Mutations in an antibody Fv against a Lactobacillaceae Panacea domain protein

The target was an antitoxin SocA-like Panacea domain-containing protein from Lactobacillaceae.

Target sequence: MSMMELSKHVLNVGRNCGVTNLQLQKVMYFTLKDYLKDEGESEFIEKLYDKPFETWQYGPVVPDLYYRYSGNGSMTINDEGKYNNKYSIFDKAIKKYLSEDVFELVERSHQEKFWKEHQGENQERDEYTLDDIIGE

Starting Fv, numbered sequentially along each chain: VH: EVKLVESGGGLVQPGGSLSLSCAASGFDFDDYTETWVRQPPGKALEWLALINTPFLGSTTEYSASVKGRFTISRDNSQSILYLQMNALRAEDSATYYCTRDREMIPQAFYWGQGTTLTVSS VL: DIQMTQSPASLSVSVGETVTITCRATKNIRGLLAWYQQKQGRSPQLLVYAASYLADGVPSRFSGSGSGTQFSLRINSLQSEDFGNYYCQHDRSYPLTFGGGTKLEIK

Modelled complex:
């Protein structure tokens, strides 16, 4: 289980519509946030969360994933990913967030206390813990 | 092709003012954070100031060495970055570069050729 | 502010040698570090971003490594075009400070 594996799953779920790098990051973030708020921290999520999000200017980003897909600009990622049944529990949330405007998702992440205190106020790139994603 | 071209450097007396500009082409200027970096003769690079995109509120940040004396601004309709420099000092003598990032990776992927400011009496 | 200390300040080396330049941060910057090359009379150019990713067009004889507070740029089999100045820069938080530079000279 890994964030990389989840990212490939998201790309596959969105393969017919296309997924941008920024969109991938936001969809993963809000999908995990929804799960954490509904189910709490589980052994499954703790093992999945092997690479944390950071507080970037355009909201939460997993750096290694962002670097992997950088170079496409704002264009869709040319990779169909790989569906994995262990992540099928996320499919509803993934499809929901893939249908939303990515810049509206960015704005939503900017309203979160952790992002404001780290990137907004201090312009720092700090790592989210699972508790930070859940928020208050 | 991404291009950044600085201009406006010259010779100025201490206490004087000068405005630098950086003409940008080959990309959608509004989508990128723009930065000024300087290099005094024979010395290290110094990060000076940046201005964020309109989406990010066009916010600015300055190094302590220039805050209050220098003002960064951008004209998005003409794709020009500016640096207004007031109360100039001898230590402001340098080559000034404008730079641009890539896809929110905030390192300077693109550099202009530089414009040189000399402050001397 | 986060300060970046480069070492050595200068090196005299021959073509074909392998060199390592180091950069130390006063605060944990994880992997948020870039390396730039500046040849005599020219603008700087990005070599490495995120500690270890090569910028487009950069030869594979360059490699970056490190995390936390200690970072290295390695140049294998030095070429004549590699002489110049090298700078590190962090992007953890503002100000985005540069290191003091390393001058790489031909012996």
């Amino acid at each position: 289980m890994s964030m990389m594996e989840l990212s490939k799953h998201v790309l596959n779920v969105g393969r017919n519509c296309g997924v941008t790098n920024l969109q991938l990051q936001k969809v993963m973030y809000f999908t995990l946030k929804d799960y954490l708020k509904d189910e709490g921290e589980s052994e499954f999520i703790e093992k999945l969360y092997d690479k944390p999000f950071e507080t970037w200017q355009y909201g939460p980003v997993v750096p290694d994933l962002y670097y992997r897909y950088s170079g496409n600009g704002s264009m869709t990622i040319n990779d169909e990913g790989k569906y994995n049944n262990k992540y099928s529990i996320f499919d509803k949330a993934i499809k929901k967030y893939l249908s939303e405007d990515v810049f509206e998702l960015v704005e939503r992440s900017h309203q979160e206390k952790f992002w404001k205190e780290h990137q907004g106020e201090n312009q720092e790139r700090d790592e989210y813990t699972l508790d930070d994603i859940i928020g208050e | 092709e991404v291009k950044l071209v600085e201009s406006g450097g010259g010779l100025v007396q201490p206490g004087g003012s000068l405005s630098l500009s950086c003409a940008a082409s080959g990309f959608d200027f509004d989508d990128y954070t723009e930065t000024w970096v300087r290099q005094p003769p024979g010395k290290a690079l110094e990060w000076l100031a940046l201005i964020n995109t309109p989406f990010l509120g066009s916010t600015t940040e300055y190094s302590a060495s220039v805050k209050g004396r220098f003002t960064i601004s951008r004209d998005n309709s003409q794709s020009i970055l500016y640096l207004q420099m007031n109360a100039l000092r001898a230590e402001d003598s340098a080559t000034y570069y404008c730079t641009r990032d890539r896809e929110m990776i905030p390192q300077a992927f693109y550099w202009g050729q530089g414009t040189t400011l000399t402050v001397s009496s | 502010d986060i300060q970046m200390t480069q070492s050595p300040a200068s090196l005299s080396v021959s073509v074909g040698e392998t060199v390592t330049i180091t950069c130390r941060a006063t605060k944990n910057i994880r992997g948020l570090l870039a390396w730039y090359q500046q040849k005599q009379g020219r603008s700087p150019q990005l070599l490495v971003y995120a500690a270890s990713y090569l910028a487009d067009g950069v030869p594979s004889r360059f490699s970056g490594s490190g995390s936390g507070t200690q970072f290295s740029l390695r140049i294998n089999s030095l070429q004549s075009e590699d002489f110049g100045n090298y700078y590190c820069q962090h992007d953890r938080s503002y100000p985005l400070t540069f290191g003091g530079g390393t001058k790489l000279e031909i012996k």

All structures and binding effects were computed and await experimental confirmation.

1. The first mutant combined heavy L56A in CDR-H2 with light L32V in CDR-L1. Heavy L56 had rested against target Q57 and Y58, and light L32 against target R125. With both mutations, the complex was predicted to form far less readily than with the starting design, which remained the incumbent. No reliable binding arrangement emerged. Shortening both leucines probably removed useful packing, although their effects could not be separated.

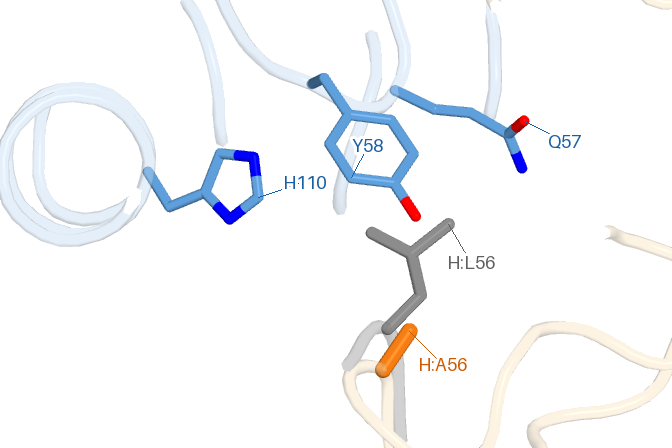
Heavy L56A, overlaid on the starting pose near target Q57, Y58 and H110, with the old side chain gray, the new one orange and target residues blue. Dashes in these pictures mark polar contacts in a single prediction; a bond that most other predictions lack is treated as absent in the text.

2. Heavy E103F in CDR-H3 was paired with light R92K in CDR-L3. The glutamate had touched target Y66, S70 and G73, while the arginine bonded to the target R125 backbone and formed a salt bridge with D126. Predicted binding strength was higher, and this mutant became the incumbent. The phenylalanine kept a backbone hydrogen bond to target Y66 and lay against L22, Y58 and S74; the lysine paired with both target E124 and D126. Either hydrophobic burial or the extra charge pairing could have been responsible.

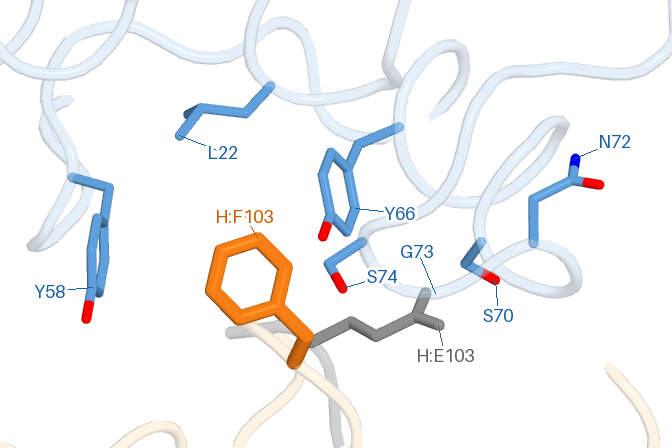
Heavy E103F among target L22, Y58, Y66, S70, G73 and S74.

3. Heavy F55Y in CDR-H2 accompanied light Y53V in CDR-L2. Heavy F55 had contacted target Y58, F103, V106 and E107, and light Y53 had touched target Y67. The computed consequence for complex formation was a loss, and both were discarded. The new tyrosine hydrogen-bonded to the target F103 backbone but left E107, while the valine made no lasting contact. A hydroxyl may have suited this largely nonpolar patch poorly, though the valine could have contributed.

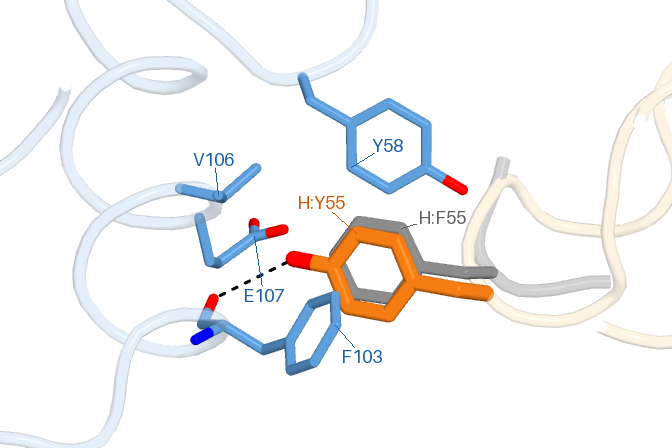
Heavy F55Y beside target Y58, F103, V106 and E107.

4. Light D91K replaced a CDR-L3 aspartate that formed a salt bridge with target R125. The mutation seemed to diminish predicted affinity sharply and was dropped. The mutant could not be placed on the target with confidence, plausibly because a positive charge beside the arginine turned attraction into repulsion.

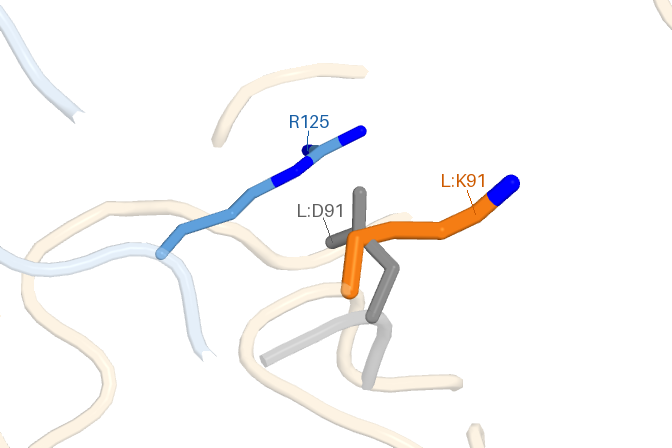
Light D91K and target R125.

5. Heavy L56Y was tested with the framework mutation light Y49E. The leucine had contacted target Q57 and Y58; the tyrosine had touched target Y67 and hydrogen-bonded to S70. With this pair included, the binder was expected to underperform the incumbent, which was retained. Heavy Y56 added target H110 and a bond to the Q57 backbone, whereas light E49 kept only target Y67. CDR-H1 gained contacts with target S74, but CDR-H3 lost packing against target W56, S70 and R125, suggesting an unfavorable shift in fit.

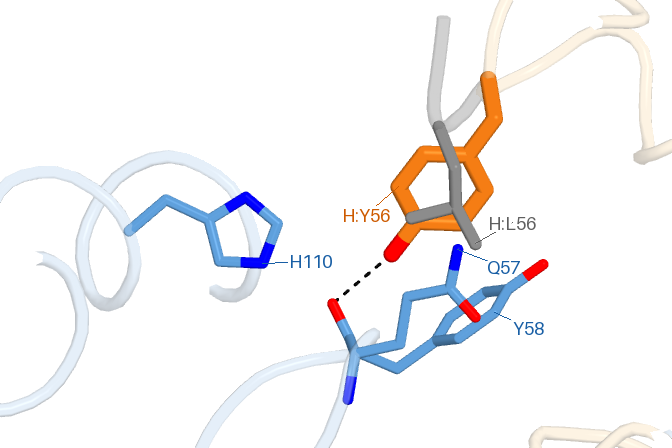
Heavy L56Y near target Q57, Y58 and H110.

6. Light Y94L altered a CDR-L3 residue that hydrogen-bonded to target Q57 and leaned on Q123. Introduced into this binder, it was a large predicted improvement and was carried forward. The leucine nestled against target N122 and Q123 and formed a backbone-to-backbone hydrogen bond with N122, while heavy N52 gained a bond to target Q123. The smaller side chain probably let the two backbones approach more closely.

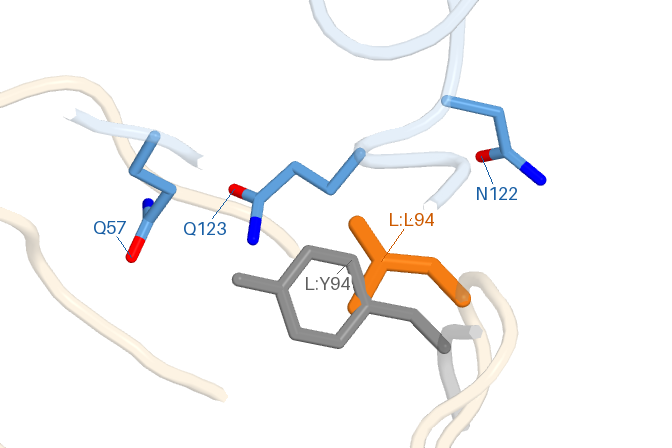
Light Y94L with target Q57, N122 and Q123.

7. Light Y49F and Y53L changed two tyrosines that lay against target Y67, with light Y53 also hydrogen-bonding to target D64. With these mutations, the complex was predicted to form about as readily, so the incumbent stayed. Both replacements still touched target Y67, suggesting that neither hydroxyl mattered much.

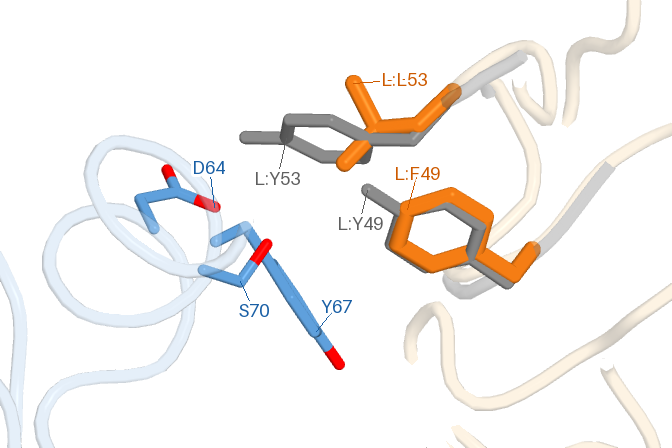
Light Y53L and Y49F near target D64, Y67 and S70.

8. Heavy F103Y was combined with light L32M. The phenylalanine had contacted target L22 and Y58 and bonded through its backbone to Y66; the leucine had touched target R125. Modelled binding strength was lower than for the incumbent, and neither mutation was kept. The tyrosine retained the backbone bond but exchanged target L22 and Y58 for G73 and S74, while the methionine stayed on target R125. Lost hydrophobic packing was a possible cause, but the contacts could not assign the loss to either mutation.

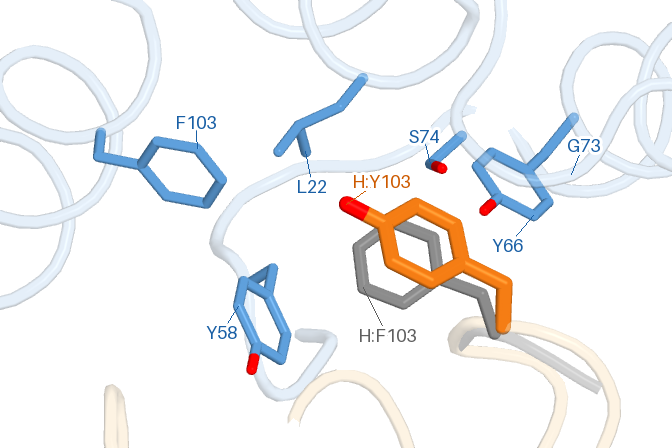
Heavy F103Y among target L22, Y58, Y66, G73 and S74.

9. Heavy I105L in CDR-H3 was paired with light L32Y. The isoleucine had lain against target Y66 and Y67, and the leucine against target R125. The predicted consequence for complex formation was a gain, giving a new incumbent. Heavy L105 kept the same partners, whereas light Y32 retained target R125 and added packing and hydrogen bonds with E54 and W56. Light D91 and K92 gained bonds to target R125, although light Y49 lost target Y67 and light Y53 its bond to target D64. The tyrosine's reach and polar tip offered the likelier explanation, but it was not tested alone.

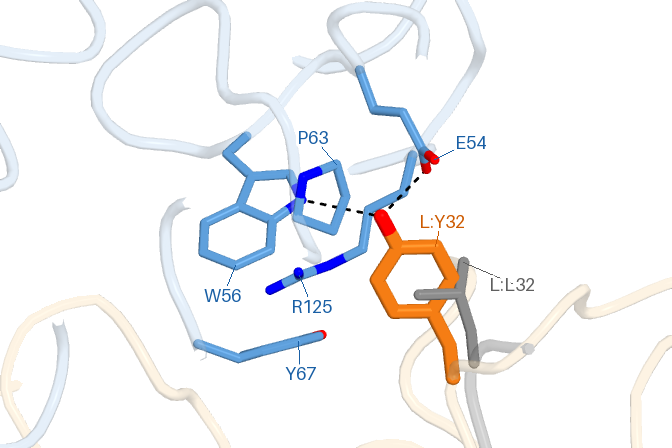
Light L32Y beside target E54, W56 and R125.

10. Heavy L56F and F103M replaced the leucine touching target Q57 and Y58 and the phenylalanine touching target L22, Y58, Y66 and S74. Together they seemed to diminish computed affinity greatly and were rejected. Heavy F56 added target H110; the methionine kept target Y58 and Y66 and reached target F103, but lost L22 and S74. A poorly accommodated ring at heavy 56, the loss of one at heavy 103, or both may have been responsible.

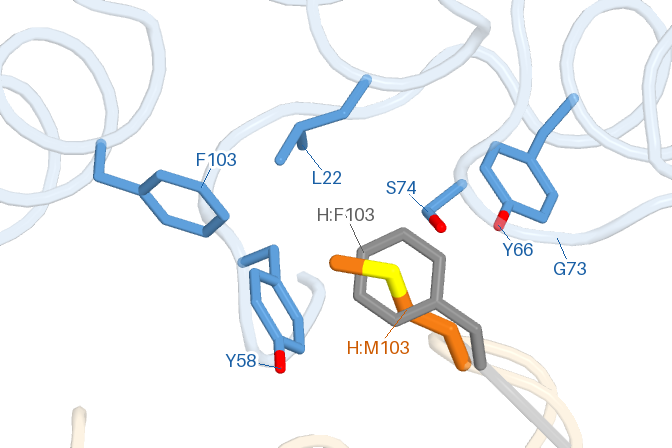
Heavy F103M among target L22, Y58, Y66, S74 and F103.

11. Light D91W replaced the aspartate that held target R125 through a salt bridge and a backbone hydrogen bond. With it included, the binder was expected to track the incumbent closely, and it was not adopted. The tryptophan kept the backbone bond and lay against target Y67 and R125. Aromatic packing may have compensated for the salt bridge, implying that the trouble with lysine had been its positive charge.

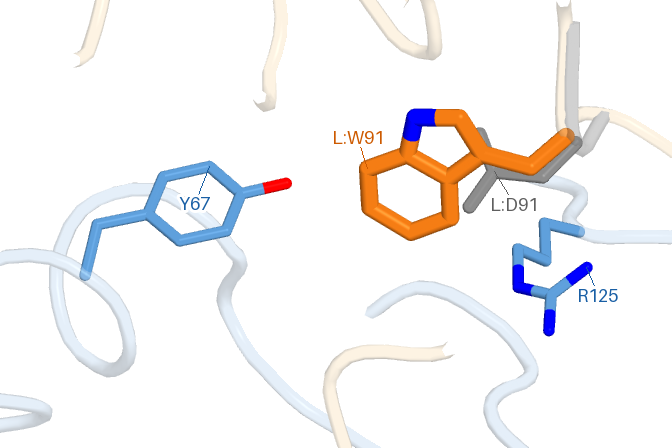
Light D91W with target Y67 and R125.

12. Heavy F55V was combined with heavy F103Y. Heavy F55 had covered target Y58, F103, V106 and E107, while heavy F103 contacted target L22, Y58, Y66 and S74. Introduced together, they were a neutral change for predicted binding and were set aside. The valine touched only target F103, and the tyrosine again moved toward target G73 and S74. The contacts did not explain this tolerance, which cautioned against blaming heavy F103Y alone for mutant 8.

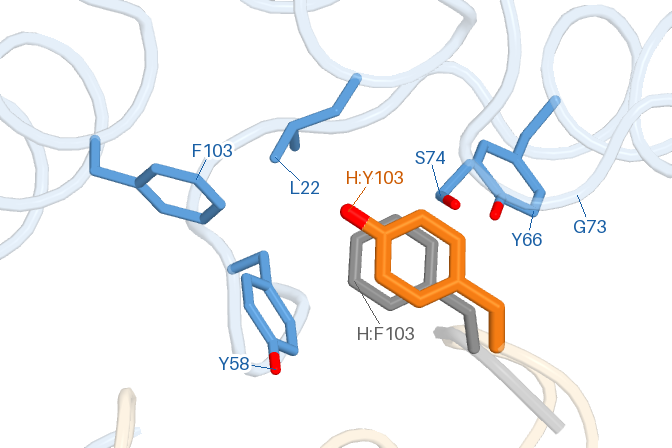
Heavy F103Y near target L22, Y58, Y66, G73 and S74.

13. Heavy N52S shortened a CDR-H2 residue that hydrogen-bonded to target Q57 and Q123. The complex was predicted to form about as readily, leaving the incumbent in place. The serine made no persistent contact, so those bonds probably offered little over hydrogen bonding to water.

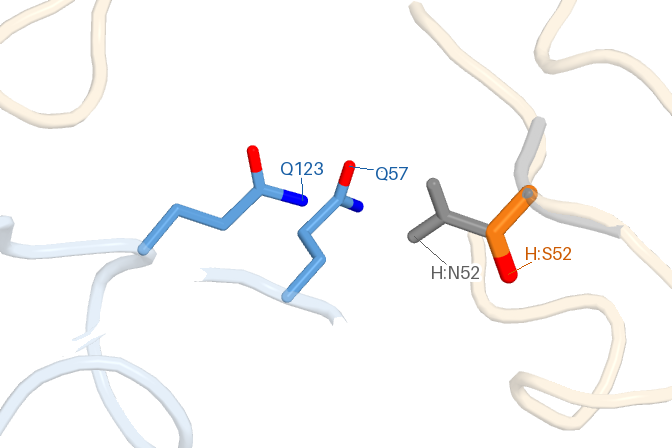
Heavy N52S with target Q57 and Q123.

14. Light Y53G removed a side chain that touched target Y67. Predicted binding strength was about level with that of the incumbent, which was retained. The glycine had no stable target partner, suggesting that this contact was dispensable and that heavy F55Y was the likelier liability in mutant 3.

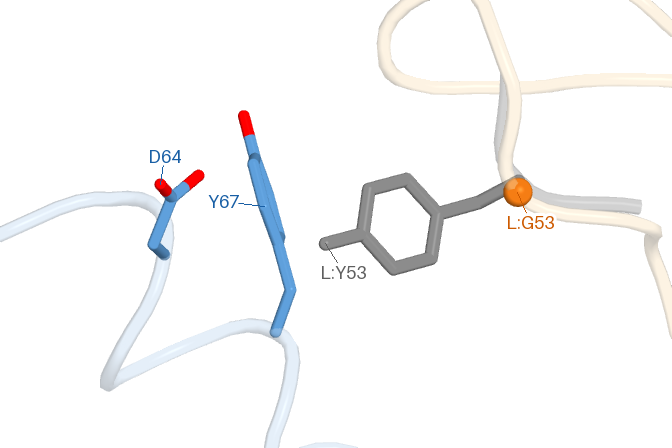
Light Y53G near target D64 and Y67.

The best design was mutant 9, carrying heavy E103F and I105L with light L32Y, R92K and Y94L. Its interface was modelled with confidence, and its predicted binding was far better than that of the starting design.

Final sequence: VH: EVKLVESGGGLVQPGGSLSLSCAASGFDFDDYTETWVRQPPGKALEWLALINTPFLGSTTEYSASVKGRFTISRDNSQSILYLQMNALRAEDSATYYCTRDRFMLPQAFYWGQGTTLTVSS VL: DIQMTQSPASLSVSVGETVTITCRATKNIRGYLAWYQQKQGRSPQLLVYAASYLADGVPSRFSGSGSGTQFSLRINSLQSEDFGNYYCQHDKSLPLTFGGGTKLEIK

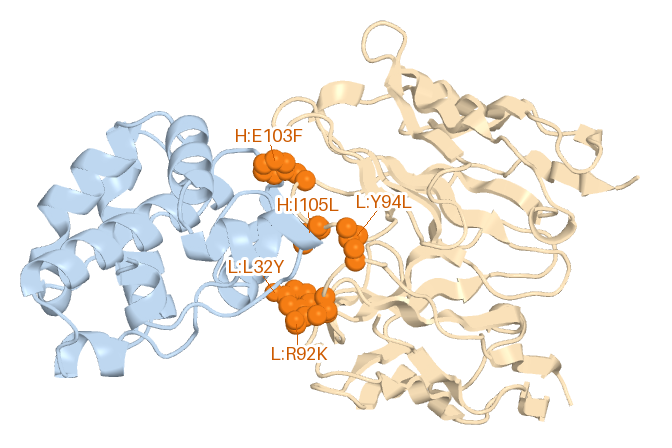
The final complex, with the target pale blue, the binder pale orange and mutated side chains as orange spheres.

The predictions favored a binder that gripped two regions of the target. On the surface around target L22, Y58, Y66 and Y67, they favored hydrophobic side chains at heavy 103 to 105, preferably with a ring at 103, and leucine nearby at heavy 56. Along target N122 to E127, the clearest preference was for leucine over tyrosine at light 94. The best design also placed a hydrogen-bonding aromatic at light 32, aspartate at light 91 (where tryptophan served about as well), and positive residues at light 30 and 92 facing target acids. Heavy 52 and light 53 tolerated smaller residues. The predictions argued most directly against a positive charge at light 91, beside target R125. On evidence from double mutants only, they also disfavored tyrosine at heavy 55, alanine or aromatics at heavy 56, methionine at heavy 103, valine or methionine at light 32, and glutamate at light 49.